The site on this VWA domain-containing protein from Comamonas posed a problem of mixed chemistry: nonpolar side chains on its helices and strands lay beside charged and polar groups. A binder had to cover the former without burying the latter unpartnered.

Target sequence: MAAEHFRYRRHGAGSAVVHLVLLDMSASMLRAGKLASAKGCLLALMQQAYRDREHVGVISFGGQGAYWLARPGKAQAFNDSWIAPLGGSGGTPLESGLQLLAPAIQKADRLTHVWLLTDGRFAQLPEKPQGMDRCTIVDLELDGLRLQRCQALAEHWQAQCISLDEVSDA

Starting design, an 86-residue minibinder: DRIRRLRRFAESLSGPELLIFFAFLYMAVADRVGDDDEEDREIRRFADRALILFLRAQRRGRKSEALRSLYRLLRRFRRFRRRRRR

Backbone model:
Amino acid sequence: MAAEHFRYRRHGAGSAVVHLVLLDMSASMLRAGKLASAKGCLLALMQQAYRDREHVGVISFGGQGAYWLARPGKAQAFNDSWIAPLGGSGGTPLESGLQLLAPAIQKADRLTHVWLLTDGRFAQLPEKPQGMDRCTIVDLELDGLRLQRCQALAEHWQAQCISLDEVSDA
Amino acid sequence: DRIRRLRRFAESLSGPELLIFFAFLYMAVADRVGDDDEEDREIRRFADRALILFLRAQRRGRKSEALRSLYRLLRRFRRFRRRRRR
Repeated sequence: MAAEHFRYRRHGAGSAVVHLVLLDMSASMLRAGKLASAKGCLLALMQQAYRDREHVGVISFGGQGAYWLARPGKAQAFNDSWIAPLGGSGGTPLESGLQLLAPAIQKADRLTHVWLLTDGRFAQLPEKPQGMDRCTIVDLELDGLRLQRCQALAEHWQAQCISLDEVSDA
Repeated sequence: DRIRRLRRFAESLSGPELLIFFAFLYMAVADRVGDDDEEDREIRRFADRALILFLRAQRRGRKSEALRSLYRLLRRFRRFRRRRRR
């Protein structure tokens, strides 16, 4: 396989990371006020990442497909990518998000940390995207017993799974 | 033990990772809190204030202060959930 390709990846003196976030914006999370709040958080995240020399890209996925909310490499938000559907159709919303994610992983010039933030409303366990260096699945369902889909995906991908319900029980 | 596990996880996060985690905690709170009564409105105001303080601490490079804002929001939300557990 492309071993020479990996030898050409450059890391700065510190750990240079790009965070690629798959944000589940399904109907359980898609409220107008919550979207405005999410945009504010994402802008702050992008500005902080730029100052810390880490890059962040954010893909939203939901009932209307998948979109880049923020592209990696610059600490800027693009309003036009906020509303334009980019992903495929016919599959689950998560699969559409993964279709956008995969090329971004391949183009990355630094270590990739993929975050999947979801309440587990997906029927199929898609294949793990190739080439990511770390993956964290955050289960946004706070009721606990509904987390089996996120845990199952984490096992399938051999990824870390973090449950917010563990937080609320303390 | 659950608090210890969360603390170890949160303390292991870089600045951007902690922002990601806080952003989703904030969204999860906002999604589950209405505005039907004053208590709901108080929790929403608390969450908004926690976000502002968190972002300020992050800009100043004060991770322990940012973590405290995170933990305060978690505790407030847990109290809210216990009130509604039935």

All structures and binding outcomes were computed from a model of the interface, and none was measured. The binder began with its second helix along the site and three others contributing at the edges. Each step made substitutions in the working design, the best so far, and was compared with it.

## Step 1: A28P/Q58T

A28P/Q58T gave a predicted loss. Binder A28 had made no steady target contact, and binder Q58 had only grazed target Q48. The variant could not be placed with confidence. Proline lacks a backbone amide hydrogen and may have distorted helix 2, although its effect was not isolated.

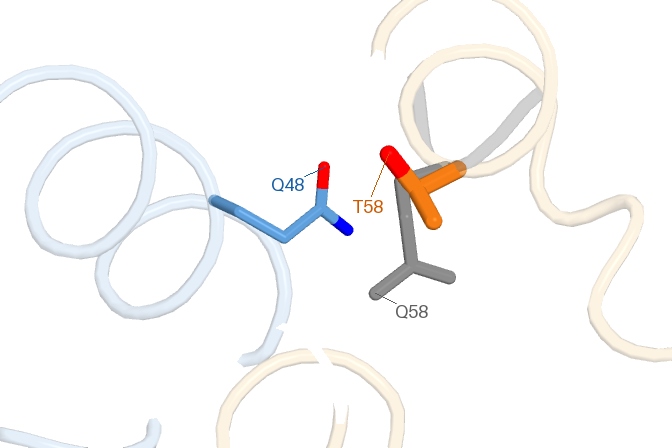
Q58T near target Q48, with the variant laid onto the earlier pose; in close-ups the old side chain is gray, the new one orange and target residues blue. Here and below, any dashes link polar atoms that lie close in one sampled model; the text counts only contacts that most of the models share.

## Step 2: R5Y/Y26F

With R5Y/Y26F, the modelled interaction got weaker. Binder R5 had formed a salt bridge with target E166, and binder Y26 had packed against and hydrogen-bonded to target S37. The substitutions removed the charge and the hydroxyl available for those bonds, but no reliable pose emerged to show which mattered.

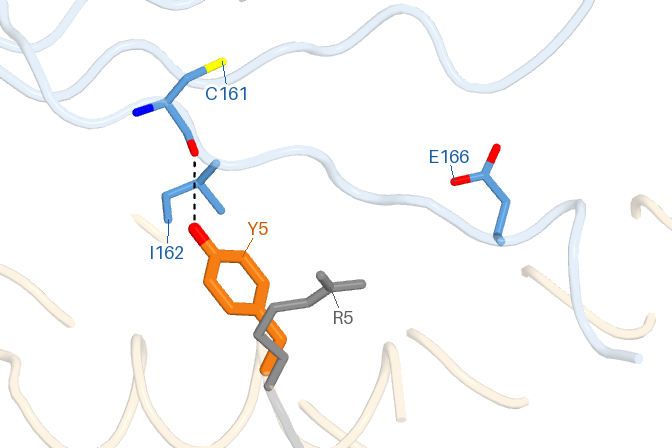
R5Y with target C161, I162 and E166.

## Step 3: L6I/E17Q

Predicted affinity was lower for L6I/E17Q. Binder L6 had rested on target V167. Binder E17 had lain against target H19 and W115, hydrogen-bonded to H113 and paired with R134. Neutral glutamine cannot form that salt bridge, a plausible cost, though the variant's placement was uncertain. The starting design remained the working design.

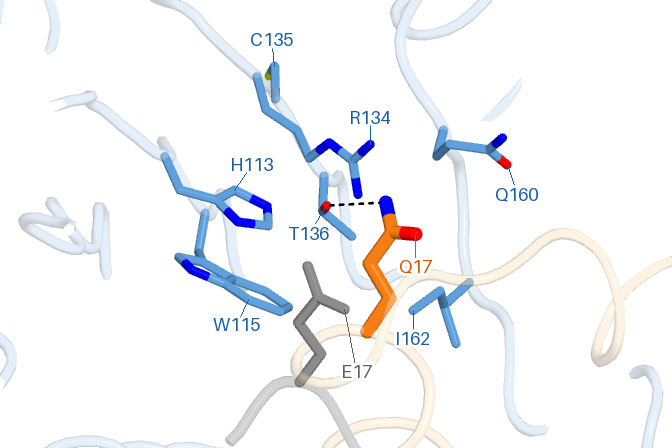
E17Q with target H113, W115 and R134.

## Step 4: P16S/R81H

P16S/R81H produced a large predicted gain and became the working design. At the start of helix 2, proline had packed against target E54, whereas serine hydrogen-bonded to target D52. A small hydrogen-bond donor plausibly suited this acidic patch. Binder H81 lay on target L142, as arginine had.

Elsewhere, binder D31 gained hydrogen bonds to target S26 and the backbone of binder V33 gained one to target K34, while binder E17 lost its bond to target H113.

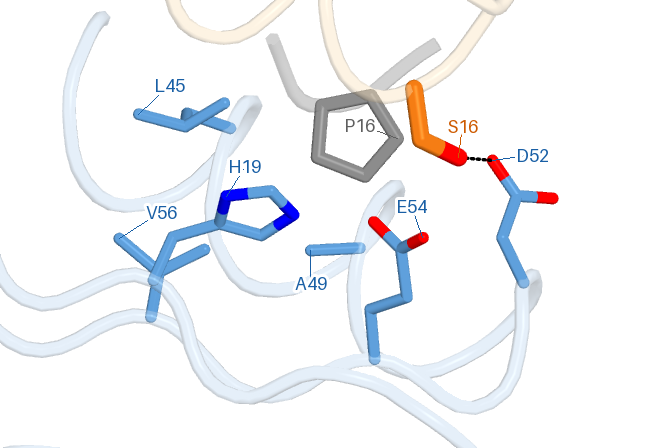
P16S with target D52 and E54 among the surrounding residues.

## Step 5: E17A/L19Y

E17A/L19Y weakened the modelled interaction. Binder A17 still touched target W115 but gave up the H19 contact and the R134 salt bridge. Binder Y19 packed on target L45 and Q48, just as leucine had. The pose shifted, and binder S16 lost its bond to target D52 while gaining a backbone bond to E54. The missing charge pair was a likely contributor.

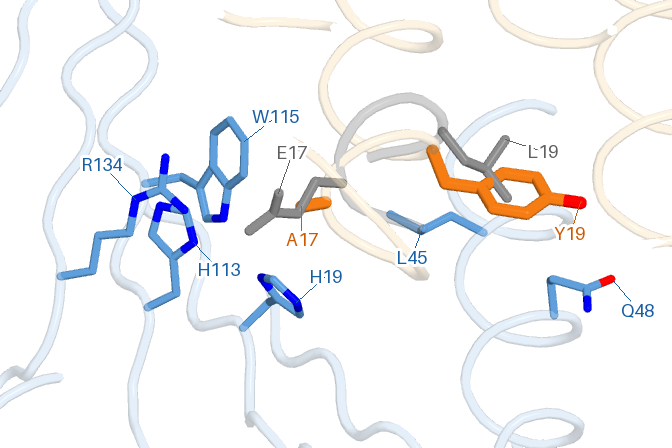
L19Y and E17A with target L45, Q48, W115 and R134.

## Step 6: R2Y/F9M

A large predicted loss followed R2Y/F9M. Binder R2 had scarcely reached target E166, and tyrosine now packed on E166 and V167. However, binder F9 had spanned target W115, T136, Q160 and I162, and methionine kept only I162, suggesting that this patch favored a broad ring. The binder also moved, breaking the bonds from its E17 to target R134 and its D31 to target S26.

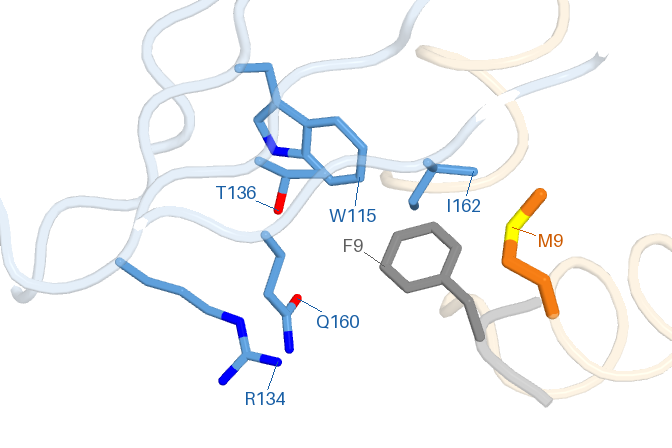
F9M with target W115, T136, Q160 and I162.

## Step 7: A23M/M27I

Predicted affinity rose with A23M/M27I, and both were carried forward. In helix 2, binder A23 had hardly reached target C41 and L45; methionine packed against both and L42. Binder I27 contacted target L23, M29 and L117, where M27 had contacted L23 and L42. The pair appeared to fill the nonpolar surface more completely, with position 23 taking over L42. Binder E17 also regained its bond to target H113.

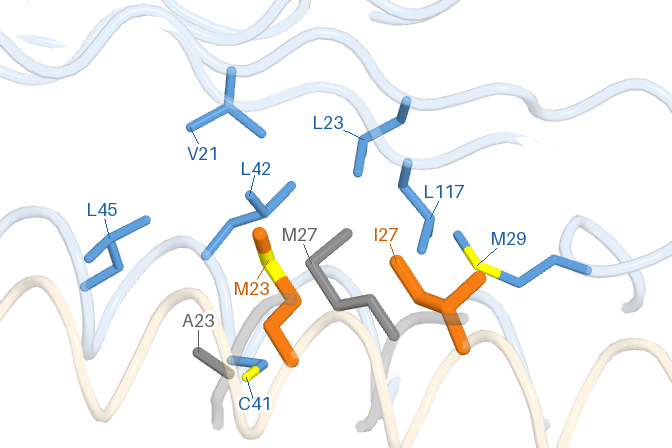
M27I and A23M with target L23, M29, C41, L42, L45 and L117.

## Step 8: R5E/I20V

R5E/I20V made the modelled interaction much weaker. Binder R5 had paired with target E166, while glutamate, carrying the same charge as that partner, held no steady contact. Binder V20, one carbon smaller than isoleucine, retained target V21, L45 and W115 but no longer reached H19. Either change could have been costly.

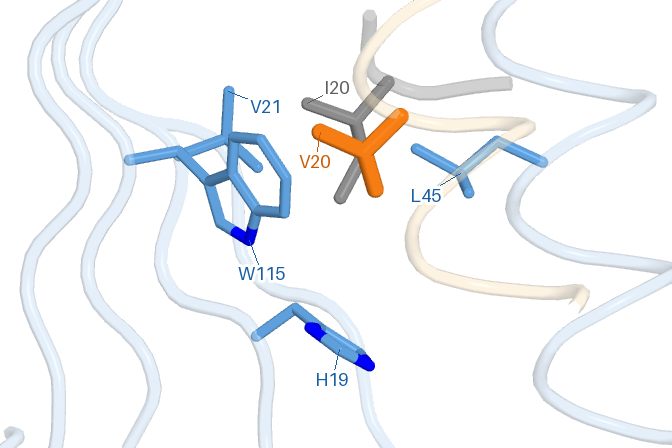
I20V with target H19, V21, L45 and W115.

## Step 9: S16N/H81R

S16N/H81R left predicted affinity about the same and was not kept. Binder N16 preserved serine's hydrogen bonds to target D52 and E54, added one to Q48 and packed on A49 and D52, without net benefit. Binder R81 touched target L142 as histidine had. That arginine could return hinted that position 16 had driven the gain in step 4, although neither step isolated it.

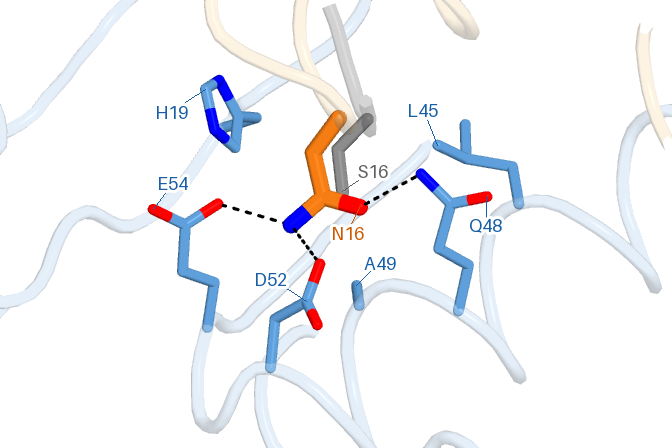
S16N with target Q48, A49, D52 and E54.

## Step 10: D48Y/F77D

The predicted loss from D48Y/F77D was large. Binder D48 had only brushed target S37, and tyrosine found no steady partner. In helix 4, binder F77 had covered target L142, a contact that aspartate lost. A carboxylate was presumably a poor match for that leucine. Binder F24 and I27 also lost some packing, despite a new salt bridge from binder D31 to target K34.

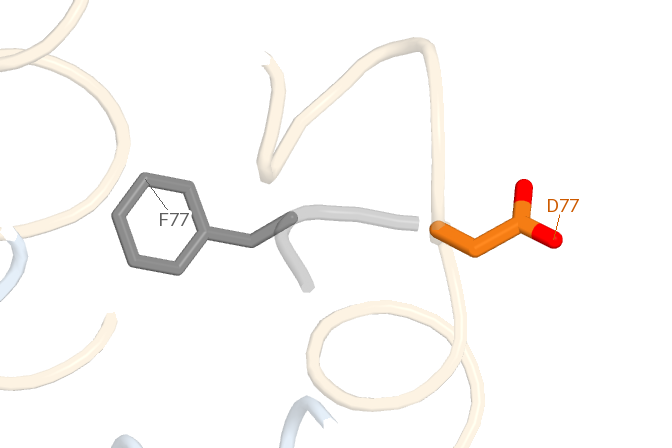
F77D, with the old binder laid onto the new pose and no target residue close enough to be drawn.

## Step 11: E17F/Y26A

For E17F/Y26A, predicted affinity was far lower. Phenylalanine could not reproduce the polar bonds from binder E17 to target H113 and R134, and alanine lacked the ring and hydroxyl that binder Y26 had presented to target S37. With no dependable pose, these explanations remained inferences from the old contacts.

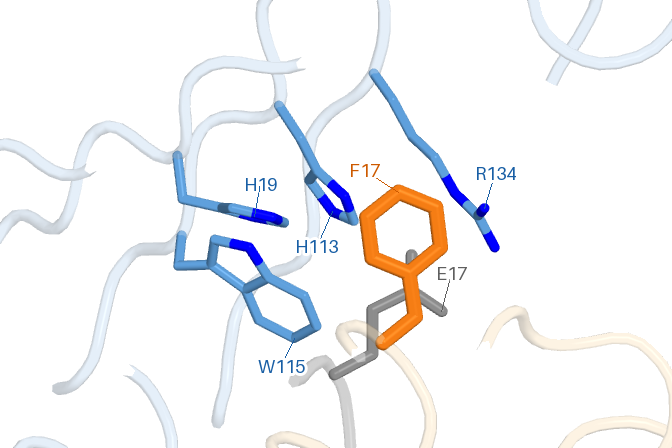
E17F with target H19, H113, W115 and R134.

## Step 12: D1N/R82N

D1N/R82N made essentially no difference to the modelled interaction, and the working design stood. Binder position 1 had no steady target contact before or after. Binder N82 gave up arginine's salt bridge with target D165, and the bond from binder V33 to target K34 also disappeared. The bridge may have been too exposed to water to contribute much.

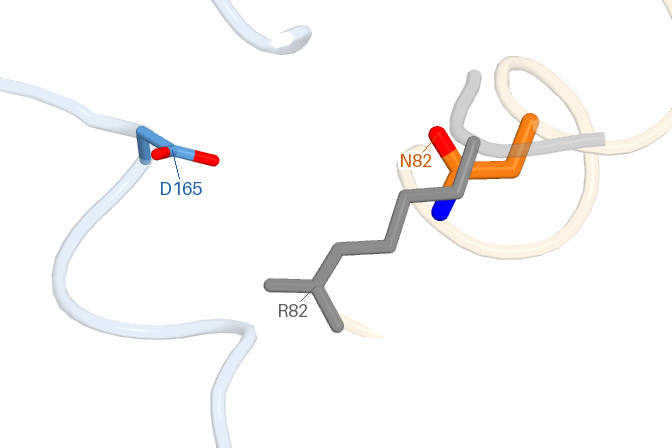
R82N with target D165.

## Step 13: F9Y/E17L

F9Y/E17L brought a large predicted loss. Tyrosine added a hydroxyl to the binder ring that had covered target W115, T136, Q160 and I162, while leucine removed the charge facing target R134. The model found no convincing placement. Every replacement of binder E17 had accompanied a loss, though always alongside a second substitution.

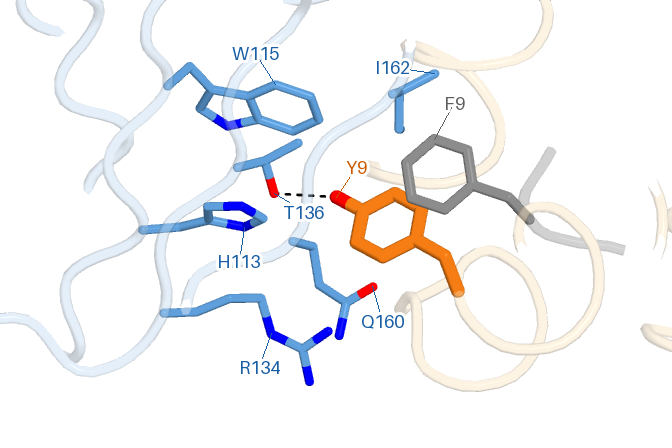
F9Y with target W115, T136, Q160 and I162.

## Step 14: I3F/F21L

The modelled interaction got stronger with I3F/F21L, which became the working design. Binder F3 only skimmed target E166 and V167, much as isoleucine had skimmed E166. Binder L21 kept phenylalanine's contacts with target V138 and L164 but released I162.

Nearby, binder L6 gained target L164, and binder F24 traded target V21, W115 and L116 for T118 and L140. The smaller leucine may have let its neighbors settle differently, but the contacts did not clearly explain the gain.

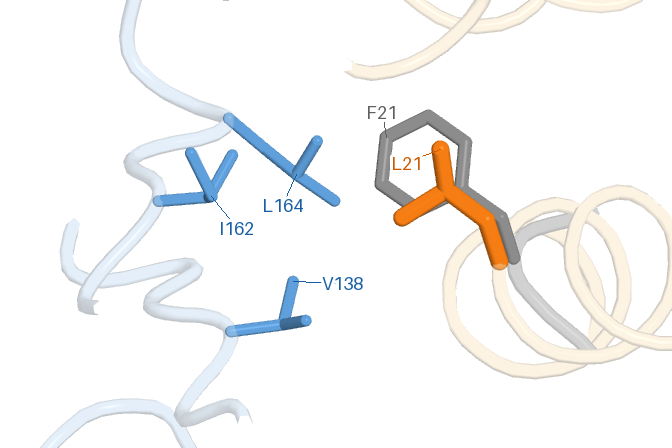
F21L with target V138, I162 and L164.

## Step 15: S14T/G15S

S14T/G15S lowered predicted affinity. In the loop before helix 2, threonine lost serine's marginal contact with target E54. Binder S15 packed on target Q48, where glycine had barely met Q48 and D52. Binder E17 lost its bond to target H113, and binder F24 reverted to its earlier partners, so added bulk here may have nudged the helix.

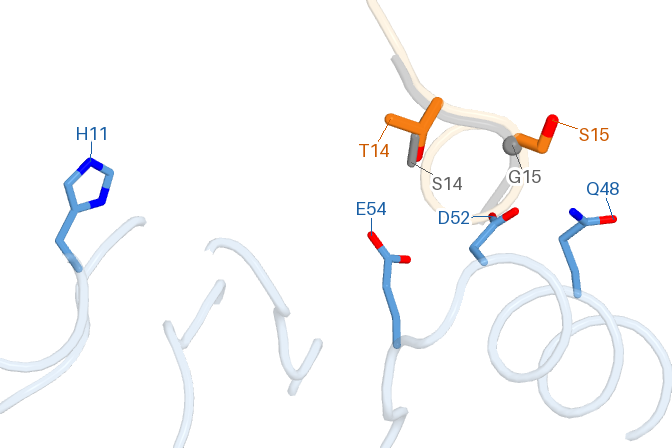
G15S and S14T with target Q48, D52 and E54.

## Step 16: G15S/I20V

G15S/I20V resulted in a large predicted loss. Binder S15 again met target Q48, binder V20 again fell short of target H19, and binder I27 lost target M25. Both variants containing I20V had fared much worse, which suggested that isoleucine's extra carbon mattered, though it was never tested alone.

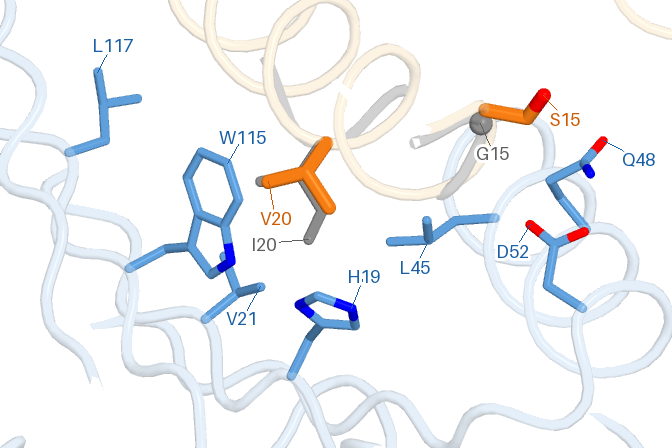
I20V and G15S with target H19, V21, L45, Q48 and W115.

## The final design and the site

The best design came from step 14 and carried I3F/P16S/F21L/A23M/M27I/R81H. Its interface was modelled with confidence, and its predicted affinity was far higher than at the start.

Final sequence: DRFRRLRRFAESLSGSELLILFMFLYIAVADRVGDDDEEDREIRRFADRALILFLRAQRRGRKSEALRSLYRLLRRFRRFHRRRRR

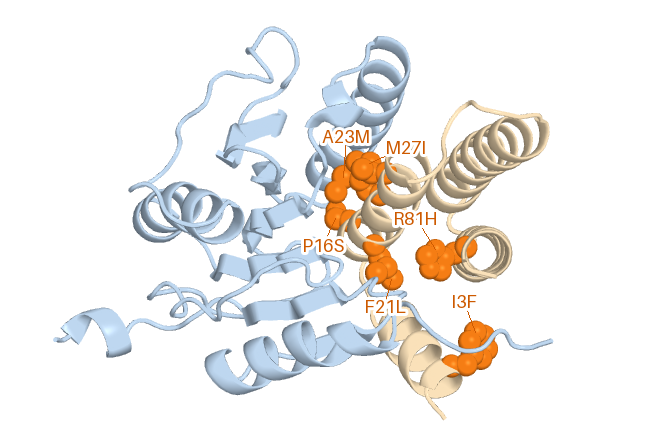
The final complex, with the target pale blue, the binder pale orange and side chains that differ from the start as orange spheres.

The predictions favored a closely fitted nonpolar face on helix 2. Binder I20 lay against target H19, V21, L45 and W115, binder M23 against target C41, L42 and L45, and binder I27 against target L23, M25 and M29. Binder L21 and F24 covered the region around target V138 and L164. On the flanks, phenylalanine was favored at binder position 9, over target W115 and I162, and at 77, over target L140 and L142.

Around this face, the favored polar groups were a serine or asparagine at binder position 16 for target D52 and E54, and a glutamate at 17 for target H113 and R134. The best design also retained R5 and Y26, and its D31 hydrogen-bonded to target S26 and S28.

Since substitutions came in pairs, individual roles remained inferences. Within that limit, the predictions argued against removing the charge at binder position 17, shortening 20, replacing the phenylalanine at 9, placing an acid at 5 or 77, enlarging 14 and 15, or putting proline within helix 2.